The target is the Activator of Hsp90 ATPase homologue 1/2-like C-terminal domain-containing protein from Flavobacteriales.

Target sequence: MKTRNLIQELYFNVDPYVFYTALLTKKEHELFTGSEANISDALNTEFSAYSNYIKGRNVLLDPGKLIVQEWRAVEEHWPDYHYSTVQFKLKKLDNGTHLTFIHKGIPELYFESISNGWNDYYWEPLKKYFNRLAAQ

Starting minibinder sequence: MSVEDILRRRPIEVEEGEVKVEMGIVRDPEGDPFVSIYFAVRDRETGEILLVQRVEVDPDVYSEEEVLEIGEEEARYLARRFRRRRRRR

Folding the sequences together gives this model.
């Protein structure tokens, strides 16, 4: 199966630990996505997000610095044996977070929808969520 | 990645002129087994970089022609995505 890797660099106006916690706290994840998630900071336990469209497992965690996950979408032509890998690398920059996001092993068939989906379903919602937190 | 590598190819212009997508292909950076396609999405008015993206492909799986096609397709997609989103937001 042909796969492609995606690397993105982004900035968020919150501390790295705030970013980290938002991704790995069920209630916060559901607040910024507007969708059901079963996710935590537990290692080697299956998580789900976006009403079971996303499934994965946390495989390495360094609070406020690194999240590494096995990751898949539930799609007809995504092989049952295949998990891609995502990494959220977080560094403090000025008063915010520089994110290096790495998604390796994306099935070619779904590359464009997944690439666009990270922006639409994670980065933009997270920016809106963090702006709401700052207004409180 | 250097700005020179990003500018090795002609950038794809957005239809509305809101952003410019610059693309560059880097082979075997420091012995890396992947070919990297770099993208910089730049605001045409301010010059601000809105997004830096890299796509890595296996040169043993993808031909040089396929790498170019992937790069051109992704650049057009990025340009459309930023144009559409900015107008609706």
């Amino acid at each position: 199966m042909k796969t492609r890797n995606l690397i993105q660099e982004l900035y968020f106006n919150v501390d790295p630990y705030v970013f980290y916690t938002a991704l790995l706290t069920k209630k916060e994840h559901e607040l910024f996505t507007g969708s059901e998630a079963n996710i935590s900071d537990a290692l080697n336990t299956e998580f789900s997000a976006y009403s079971n469209y996303i499934k994965g497992r946390n495989v390495l965690l360094d609070p406020g610095k690194l999240i590494v996950q096995e990751w898949r979408a539930v799609e007809e032509h995504w092989p049952d044996y295949h998990y891609s890998t995502v990494q959220f690398k977080l560094k403090k920059l000025d008063n915010g977070t520089h994110l290096t996001f790495i998604h390796k092993g994306i099935p070619e068939l779904y590359f464009e929808s997944i690439s666009n989906g990270w922006n639409d379903y994670y980065w933009e919602p997270l920016k809106k969520y963090f702006n709401r937190l700052a207004a409180q | 990645m250097s700005v020179e590598d990003i500018l090795r190819r002609r950038p794809i212009e957005v239809e509305e002129g809101e952003v410019k997508v610059e693309m560059g292909i880097v082979r075997d950076p420091e012995g890396d087994p992947f070919v990297s396609i770099y993208f910089a999405v730049r605001d045409r008015e301010t010059g601000e970089i809105l997004l830096v993206q890299r796509v890595e492909v296996d040169p043993d799986v993808y031909s040089e022609e396929e790498v170019l096609e992937i790069g051109e397709e992704e650049a057009r997609y990025l340009a459309r995505r930023f144009r559409r989103r900015r107008r609706r937001r």

Every structure and every effect on binding described here was computed, not measured.

Round 1 made the substitutions L51F and R89D. The binder's Leu51, on strand 4, only grazed target Glu9, and Arg89 at its C terminus had no lasting contact. The variant was predicted to bind better and became the parent. Phe51 lay against target Gln8 and Leu10, while Asp89 stayed clear of the interface. The ring probably covered surface that leucine could not reach, although neither substitution was tested alone.

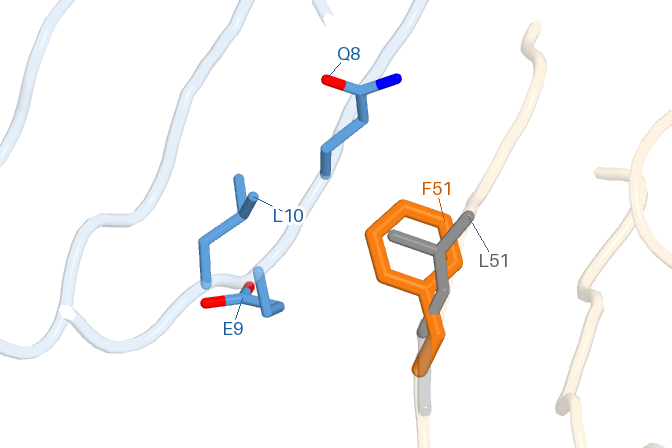
L51F is shown with target Gln8, Glu9 and Leu10, with the old side chain gray, the new one orange and target residues blue. In every panel, a dashed line is a polar contact in that particular model; only those that persist from model to model count as bonds in the text.

Round 2 combined E56R, Y62F and Y77H. On strand 4, binder Glu56 hydrogen-bonded to target Asn5 and touched Ile7. The binder's loop residue Tyr62 touched target Lys2 and hydrogen-bonded to Arg4 and Glu108, and its Tyr77, on helix 2, bonded to target Asn116. Predicted binding was far worse, and the parent was kept. No reliable complex was modelled, but phenylalanine lacks the hydroxyl for those loop hydrogen bonds, and the charge reversal at 56 may also have hurt.

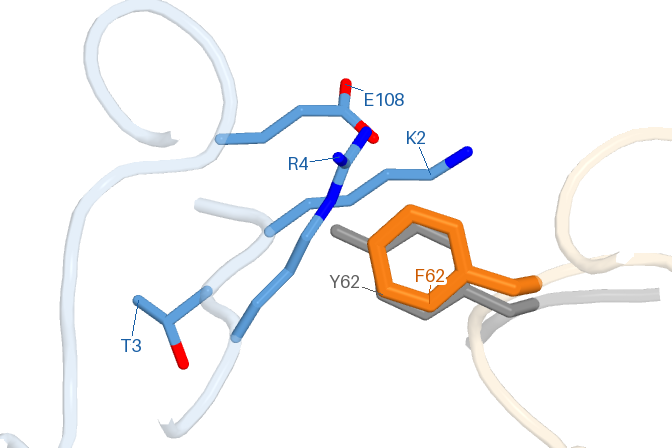
Y62F is overlaid on the parent's pose near target Lys2, Arg4 and Glu108.

Round 3 introduced R54K, Y77R and R84D. Binder Arg54 paired with target Ile7 through the backbone and rested against it, Tyr77 bonded to target Asn116, and Arg84 had no regular partner. The set was expected to enhance affinity and was carried forward. Lys54 kept the same contacts and Asp84 made none, but Arg77 formed a salt bridge with target Glu112, and binder Glu74 no longer sat close to that acid. Better charge pairing along helix 2 was a plausible reason.

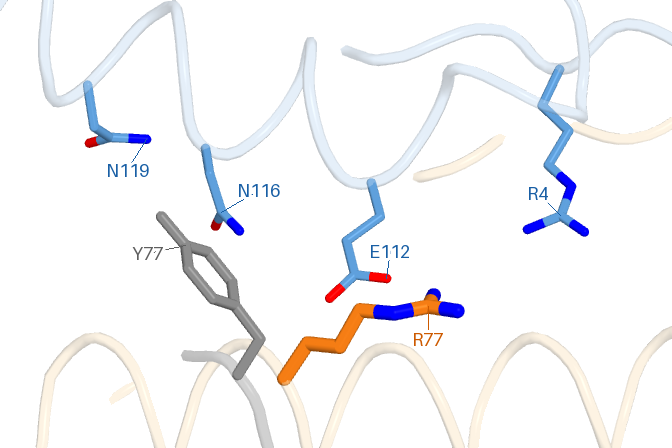
Y77R is shown among target Arg4, Glu112, Asn116 and Asn119.

In round 4 the substitutions were F34E, F51Y and V61I. The binder's Phe34 brushed target Asn5, its Phe51 covered target Gln8 and Leu10, and its Val61 touched target Lys2. This design was predicted to bind worse and was dropped. Contacts at loop positions 34 and 61 were unchanged. Tyr51 left Leu10 and hydrogen-bonded to Gln8, while binder Gln53 lost its own bond to Gln8. The added hydroxyl may have displaced an existing hydrogen bond at the cost of hydrophobic packing.

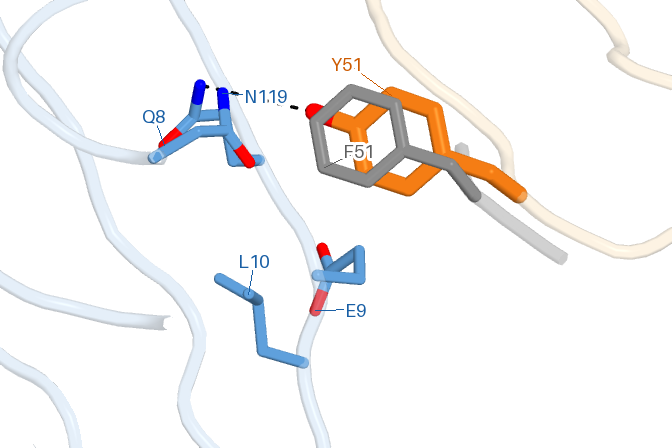
F51Y is shown beside target Gln8, Glu9, Leu10 and Asn119.

Round 5 paired I12L with I70M. Binder Ile12, on strand 1, made no persistent contact, whereas Ile70 on helix 2 leaned on target Arg4. The pair was expected to reduce affinity, so the parent stood. Met70 still met Arg4 and Leu12 remained out of contact, leaving the result unexplained by the contacts.

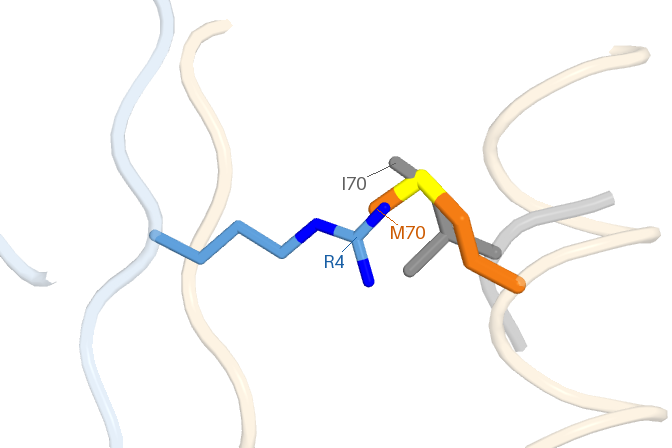
I70M is shown next to target Arg4.

Round 6 tried Q53H and Y62R. Binder Gln53 lay against target Leu6 and hydrogen-bonded to Gln8, while binder Tyr62 touched target Lys2 and bonded to Glu108. Modelled binding was much worse, and both substitutions were discarded. The binder could not be placed with confidence. Histidine may not reproduce glutamine's hydrogen-bond geometry, and arginine at 62 would bring positive charge near target Lys2 and Arg4.

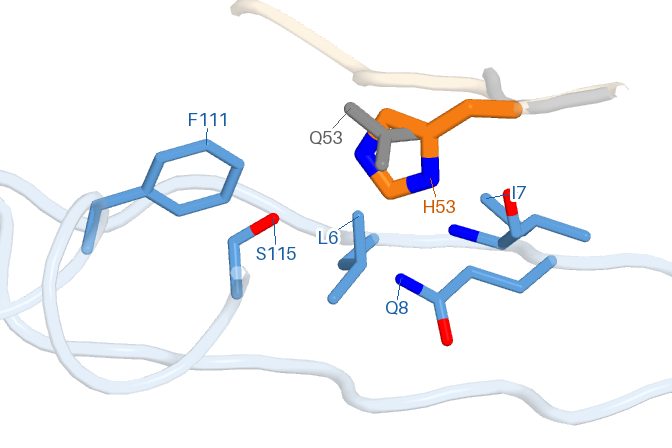
Q53H is overlaid on the parent's pose with target Leu6, Gln8, Phe111 and Ser115.

Round 7 changed neighbors on strand 4 with K54M and V55A. Binder Lys54 paired with target Ile7, and Val55 packed against target Phe111. A large loss of affinity was predicted, and the parent stayed. With no trustworthy pose, the cause was uncertain. Alanine would offer Phe111 less hydrophobic surface and favors a strand less than valine does, but the methionine could have contributed too.

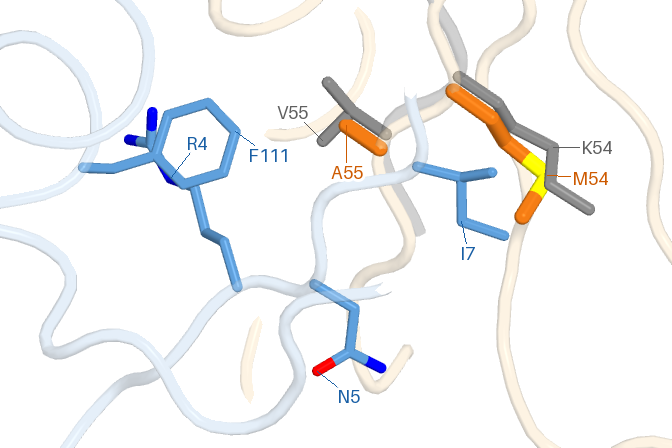
K54M and V55A are shown with target Arg4, Asn5, Ile7 and Phe111.

Round 8 brought together E56Q, E74A and R85Q. Binder Glu56 engaged target Asn5 and Ile7. On helix 2, Glu74 lightly touched target Phe111 and Ser115, and Arg85 formed a salt bridge with target Glu124. The variant was predicted to bind worse and was set aside. Gln56 preserved its contacts, Ala74 had none, and Gln85 made a hydrogen bond to Glu124 in place of the salt bridge. Losing that charge pair may have outweighed a bond gained between binder Tyr62 and target Arg4.

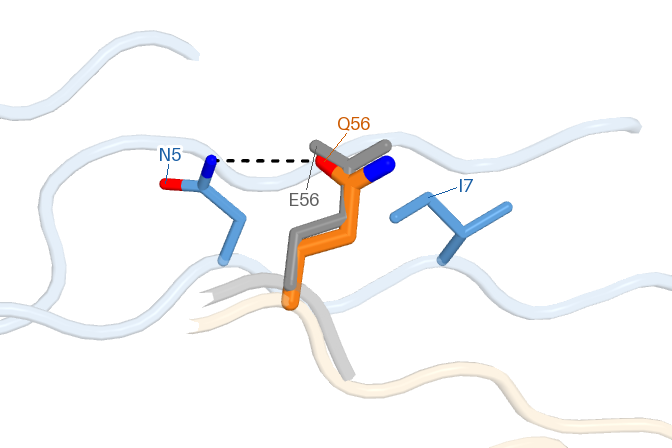
E56Q is shown with target Asn5 and Ile7.

Round 9 tested Q53D, E56S and Y62R. In the parent, Gln53, Glu56 and Tyr62 hydrogen-bonded to target Gln8, Asn5 and Glu108, respectively. Together the substitutions were expected to reduce affinity sharply, and none was kept. The complex was too uncertain to read. The shorter side chains at 53 and 56 might have fallen short of their partners, and Y62R again removed the aromatic ring beside target Lys2.

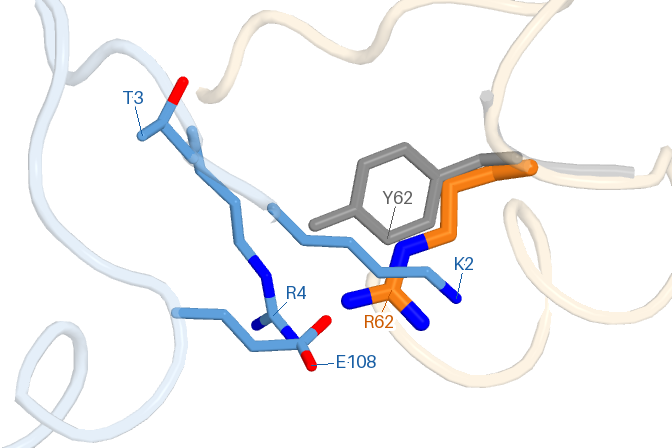
Y62R is superimposed on the parent's pose near target Lys2, Arg4 and Glu108.

Round 10 made V52N and Q53S. Binder Val52 shared a backbone hydrogen bond with target Glu9, and Gln53 contacted target Leu6 and Gln8. The design was predicted to bind far worse, leaving the parent in place. No dependable binding mode emerged. Asparagine, a poor strand former, may have loosened the backbone pairing, and serine was probably too short to replace glutamine.

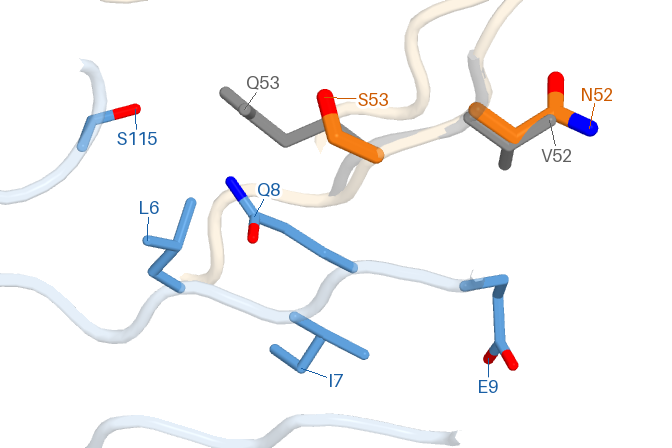
V52N and Q53S are overlaid on the parent's pose along target Leu6, Ile7, Gln8 and Glu9.

Round 11 coupled E56R with Y62H. Binder Glu56 contacted target Asn5 and Ile7, and Tyr62 sat against target Lys2 and Glu108. Predicted affinity fell steeply, and the pair was rejected. The model gave no firm placement. Histidine can form hydrogen bonds but has less reach than tyrosine, though its effect could not be separated from the charge reversal at 56.

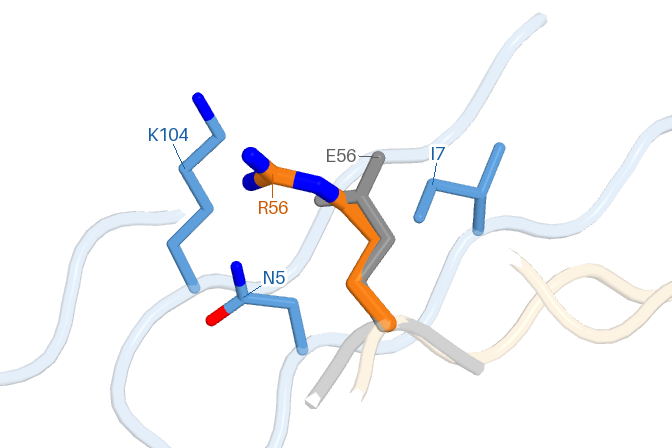
E56R is superimposed on the parent's pose with target Asn5, Ile7 and Lys104.

Round 12 comprised F34S, E56Q and E74L. Binder Phe34 skimmed target Asn5, Glu56 bonded to that same residue, and Glu74 lay at the edge of target Phe111 and Ser115. This variant was predicted to bind much worse and was not retained. Ser34 lost contact, Gln56 kept its partners, Leu74 packed against Phe111, and binder Tyr62 gained a bond to target Arg4. These contacts did not account for so large a loss. As in round 8, both glutamates had been removed, so the charge of one or both may matter.

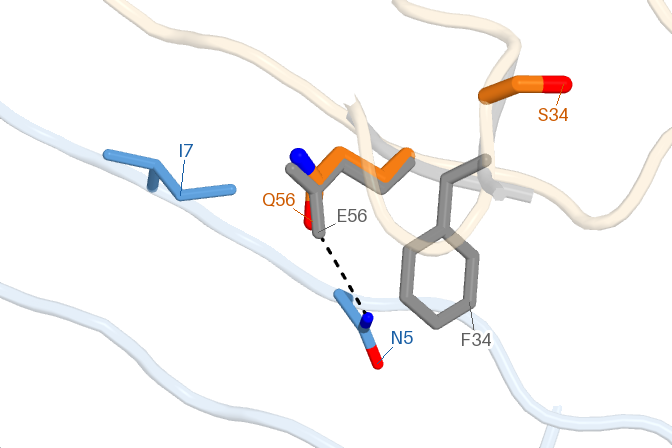
E56Q and F34S are shown near target Asn5 and Ile7.

Round 13 applied F34L, E73V and R81S. Binder Phe34 grazed target Asn5, Glu73 had no stable contact, and Arg81 lay across target Asn116 and Asn119 while forming a salt bridge with Asp120. The combination was expected to enhance affinity and became the parent. Leu34 still only grazed Asn5, Val73 packed against target Glu112, and Ser81 hydrogen-bonded to Asn116. Binder Arg85 took over the contacts with Asn119 and Asp120, and Tyr62 gained a bond to target Arg4. The small serine may have made room for Arg85 while valine added packing, but their shares were not isolated.

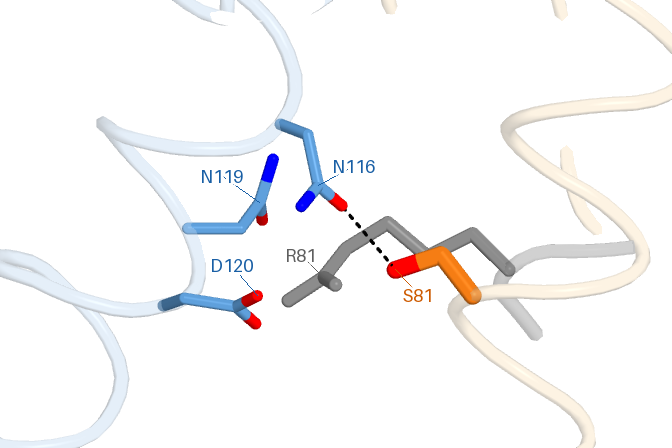
R81S is shown with target Asn116, Asn119 and Asp120.

Round 14 involved F51Q and K54F. Binder Phe51 rested on target Gln8 and Leu10, and Lys54 on target Ile7. Binding was predicted to be far worse, and neither substitution was carried forward. No convincing pose was found. Glutamine would give up the aromatic packing at 51, and a rigid ring at 54 may fit less easily than flexible lysine or arginine.

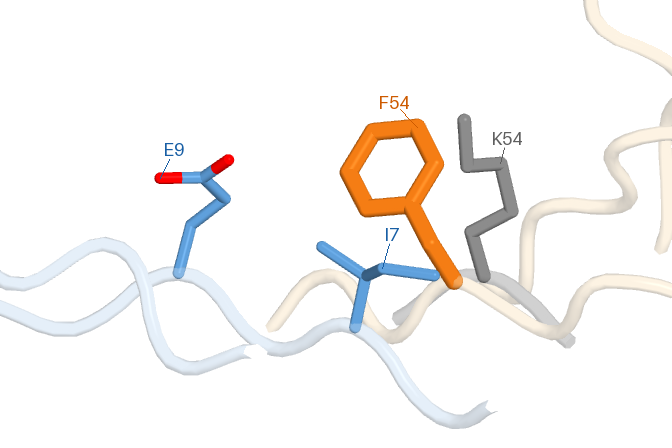
K54F is overlaid on the parent's pose beside target Ile7 and Glu9.

Round 15 introduced V52A, E66R and R88M. Binder Val52 paired with the backbone of target Glu9, Glu66 formed a salt bridge with target Lys2, and Arg88 just reached target Asp120. The set was expected to reduce affinity greatly, so the parent remained. Ala52 kept the backbone bond and packed against Glu9, while Met88 made no regular contact. Arg66 bridged to target Glu108 instead of Lys2 but came close to target Arg4. That repulsion was a likely cost, as was binder Arg85's loss of its salt bridge to Asp120 and its packing with target Asn119 and Glu124.

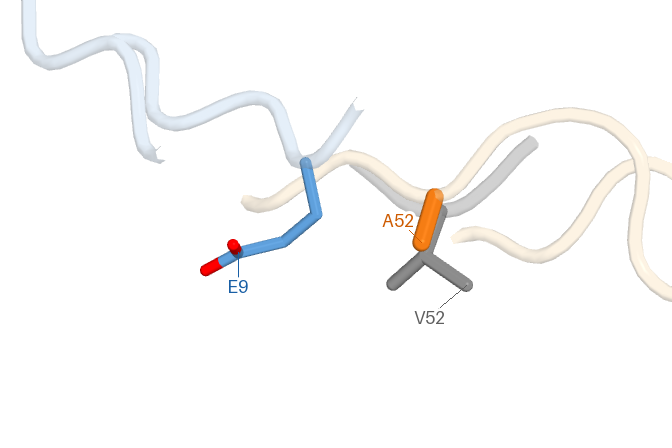
V52A is shown next to target Glu9.

Round 16 altered helix 2 with I70S and R77N. Binder Ile70 packed against target Arg4, and Arg77 by now touched and hydrogen-bonded to target Ser115 and Asn116. The variant was predicted to bind far worse and was dropped. Ser70 hydrogen-bonded to Arg4, and Asn77 to target Glu112. Binder Gln53 gained a bond to Ser115, and binder Phe82 replaced Arg85 against target Asn119, but binder Tyr62 and Ser81 lost their bonds to Arg4 and Asn116. The new polar contacts apparently did not make up for the packing of the larger side chains.

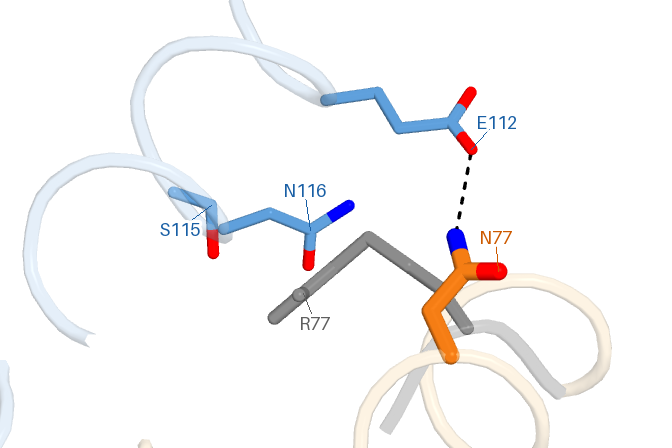
R77N is shown with target Glu112, Ser115 and Asn116.

The best design came from round 13 and carried F34L, L51F, R54K, E73V, Y77R, R81S, R84D and R89D. It was predicted to bind far better than the starting design, with a confidently modelled interface.

Final sequence: MSVEDILRRRPIEVEEGEVKVEMGIVRDPEGDPLVSIYFAVRDRETGEILFVQKVEVDPDVYSEEEVLEIGEVEARRLARSFRDRRRRD

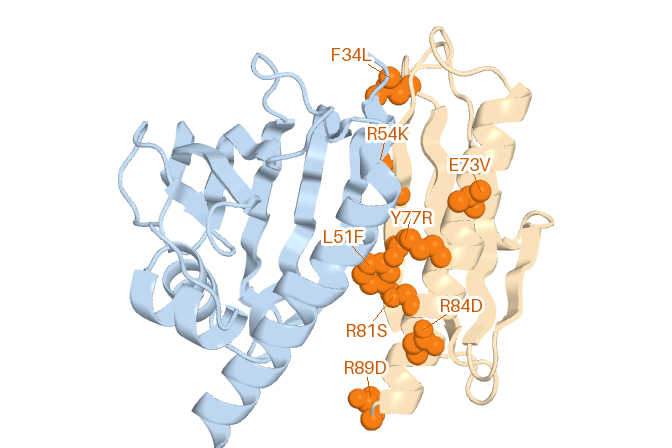
The final complex is shown with the target pale blue, the binder pale orange and side chains that differ from the start as orange spheres.

The predictions favored a binder whose strand 4 paired, through the backbone at positions 52, 54 and 56, with target Glu9, Ile7 and Asn5. Along that strand they preferred phenylalanine at 51 for target Leu10, valine at 52, glutamine at 53 for target Gln8, a flexible basic residue at 54, valine at 55 for target Phe111, and glutamate at 56. The binder's Val61, Tyr62, Glu66 and Ile70 supplied packing, a hydroxyl and a negative charge to the target's Lys2, Arg4 and Glu108. Further along helix 2, the favored arrangement set Val73 against target Glu112, polar Glu74, Arg77 and Ser81 toward target Ser115 and Asn116, and basic Arg85 by target Asp120 and Glu124.

The predictions disfavored designs that replaced binder Gln53 or Tyr62, made position 51 more polar, put a hydrophobic residue at 54, removed the acids at 56, 66 or 74, or shortened the side chains at 55, 70 and 77. Because every round changed several residues, these preferences were inferred from combinations and remained untested one at a time.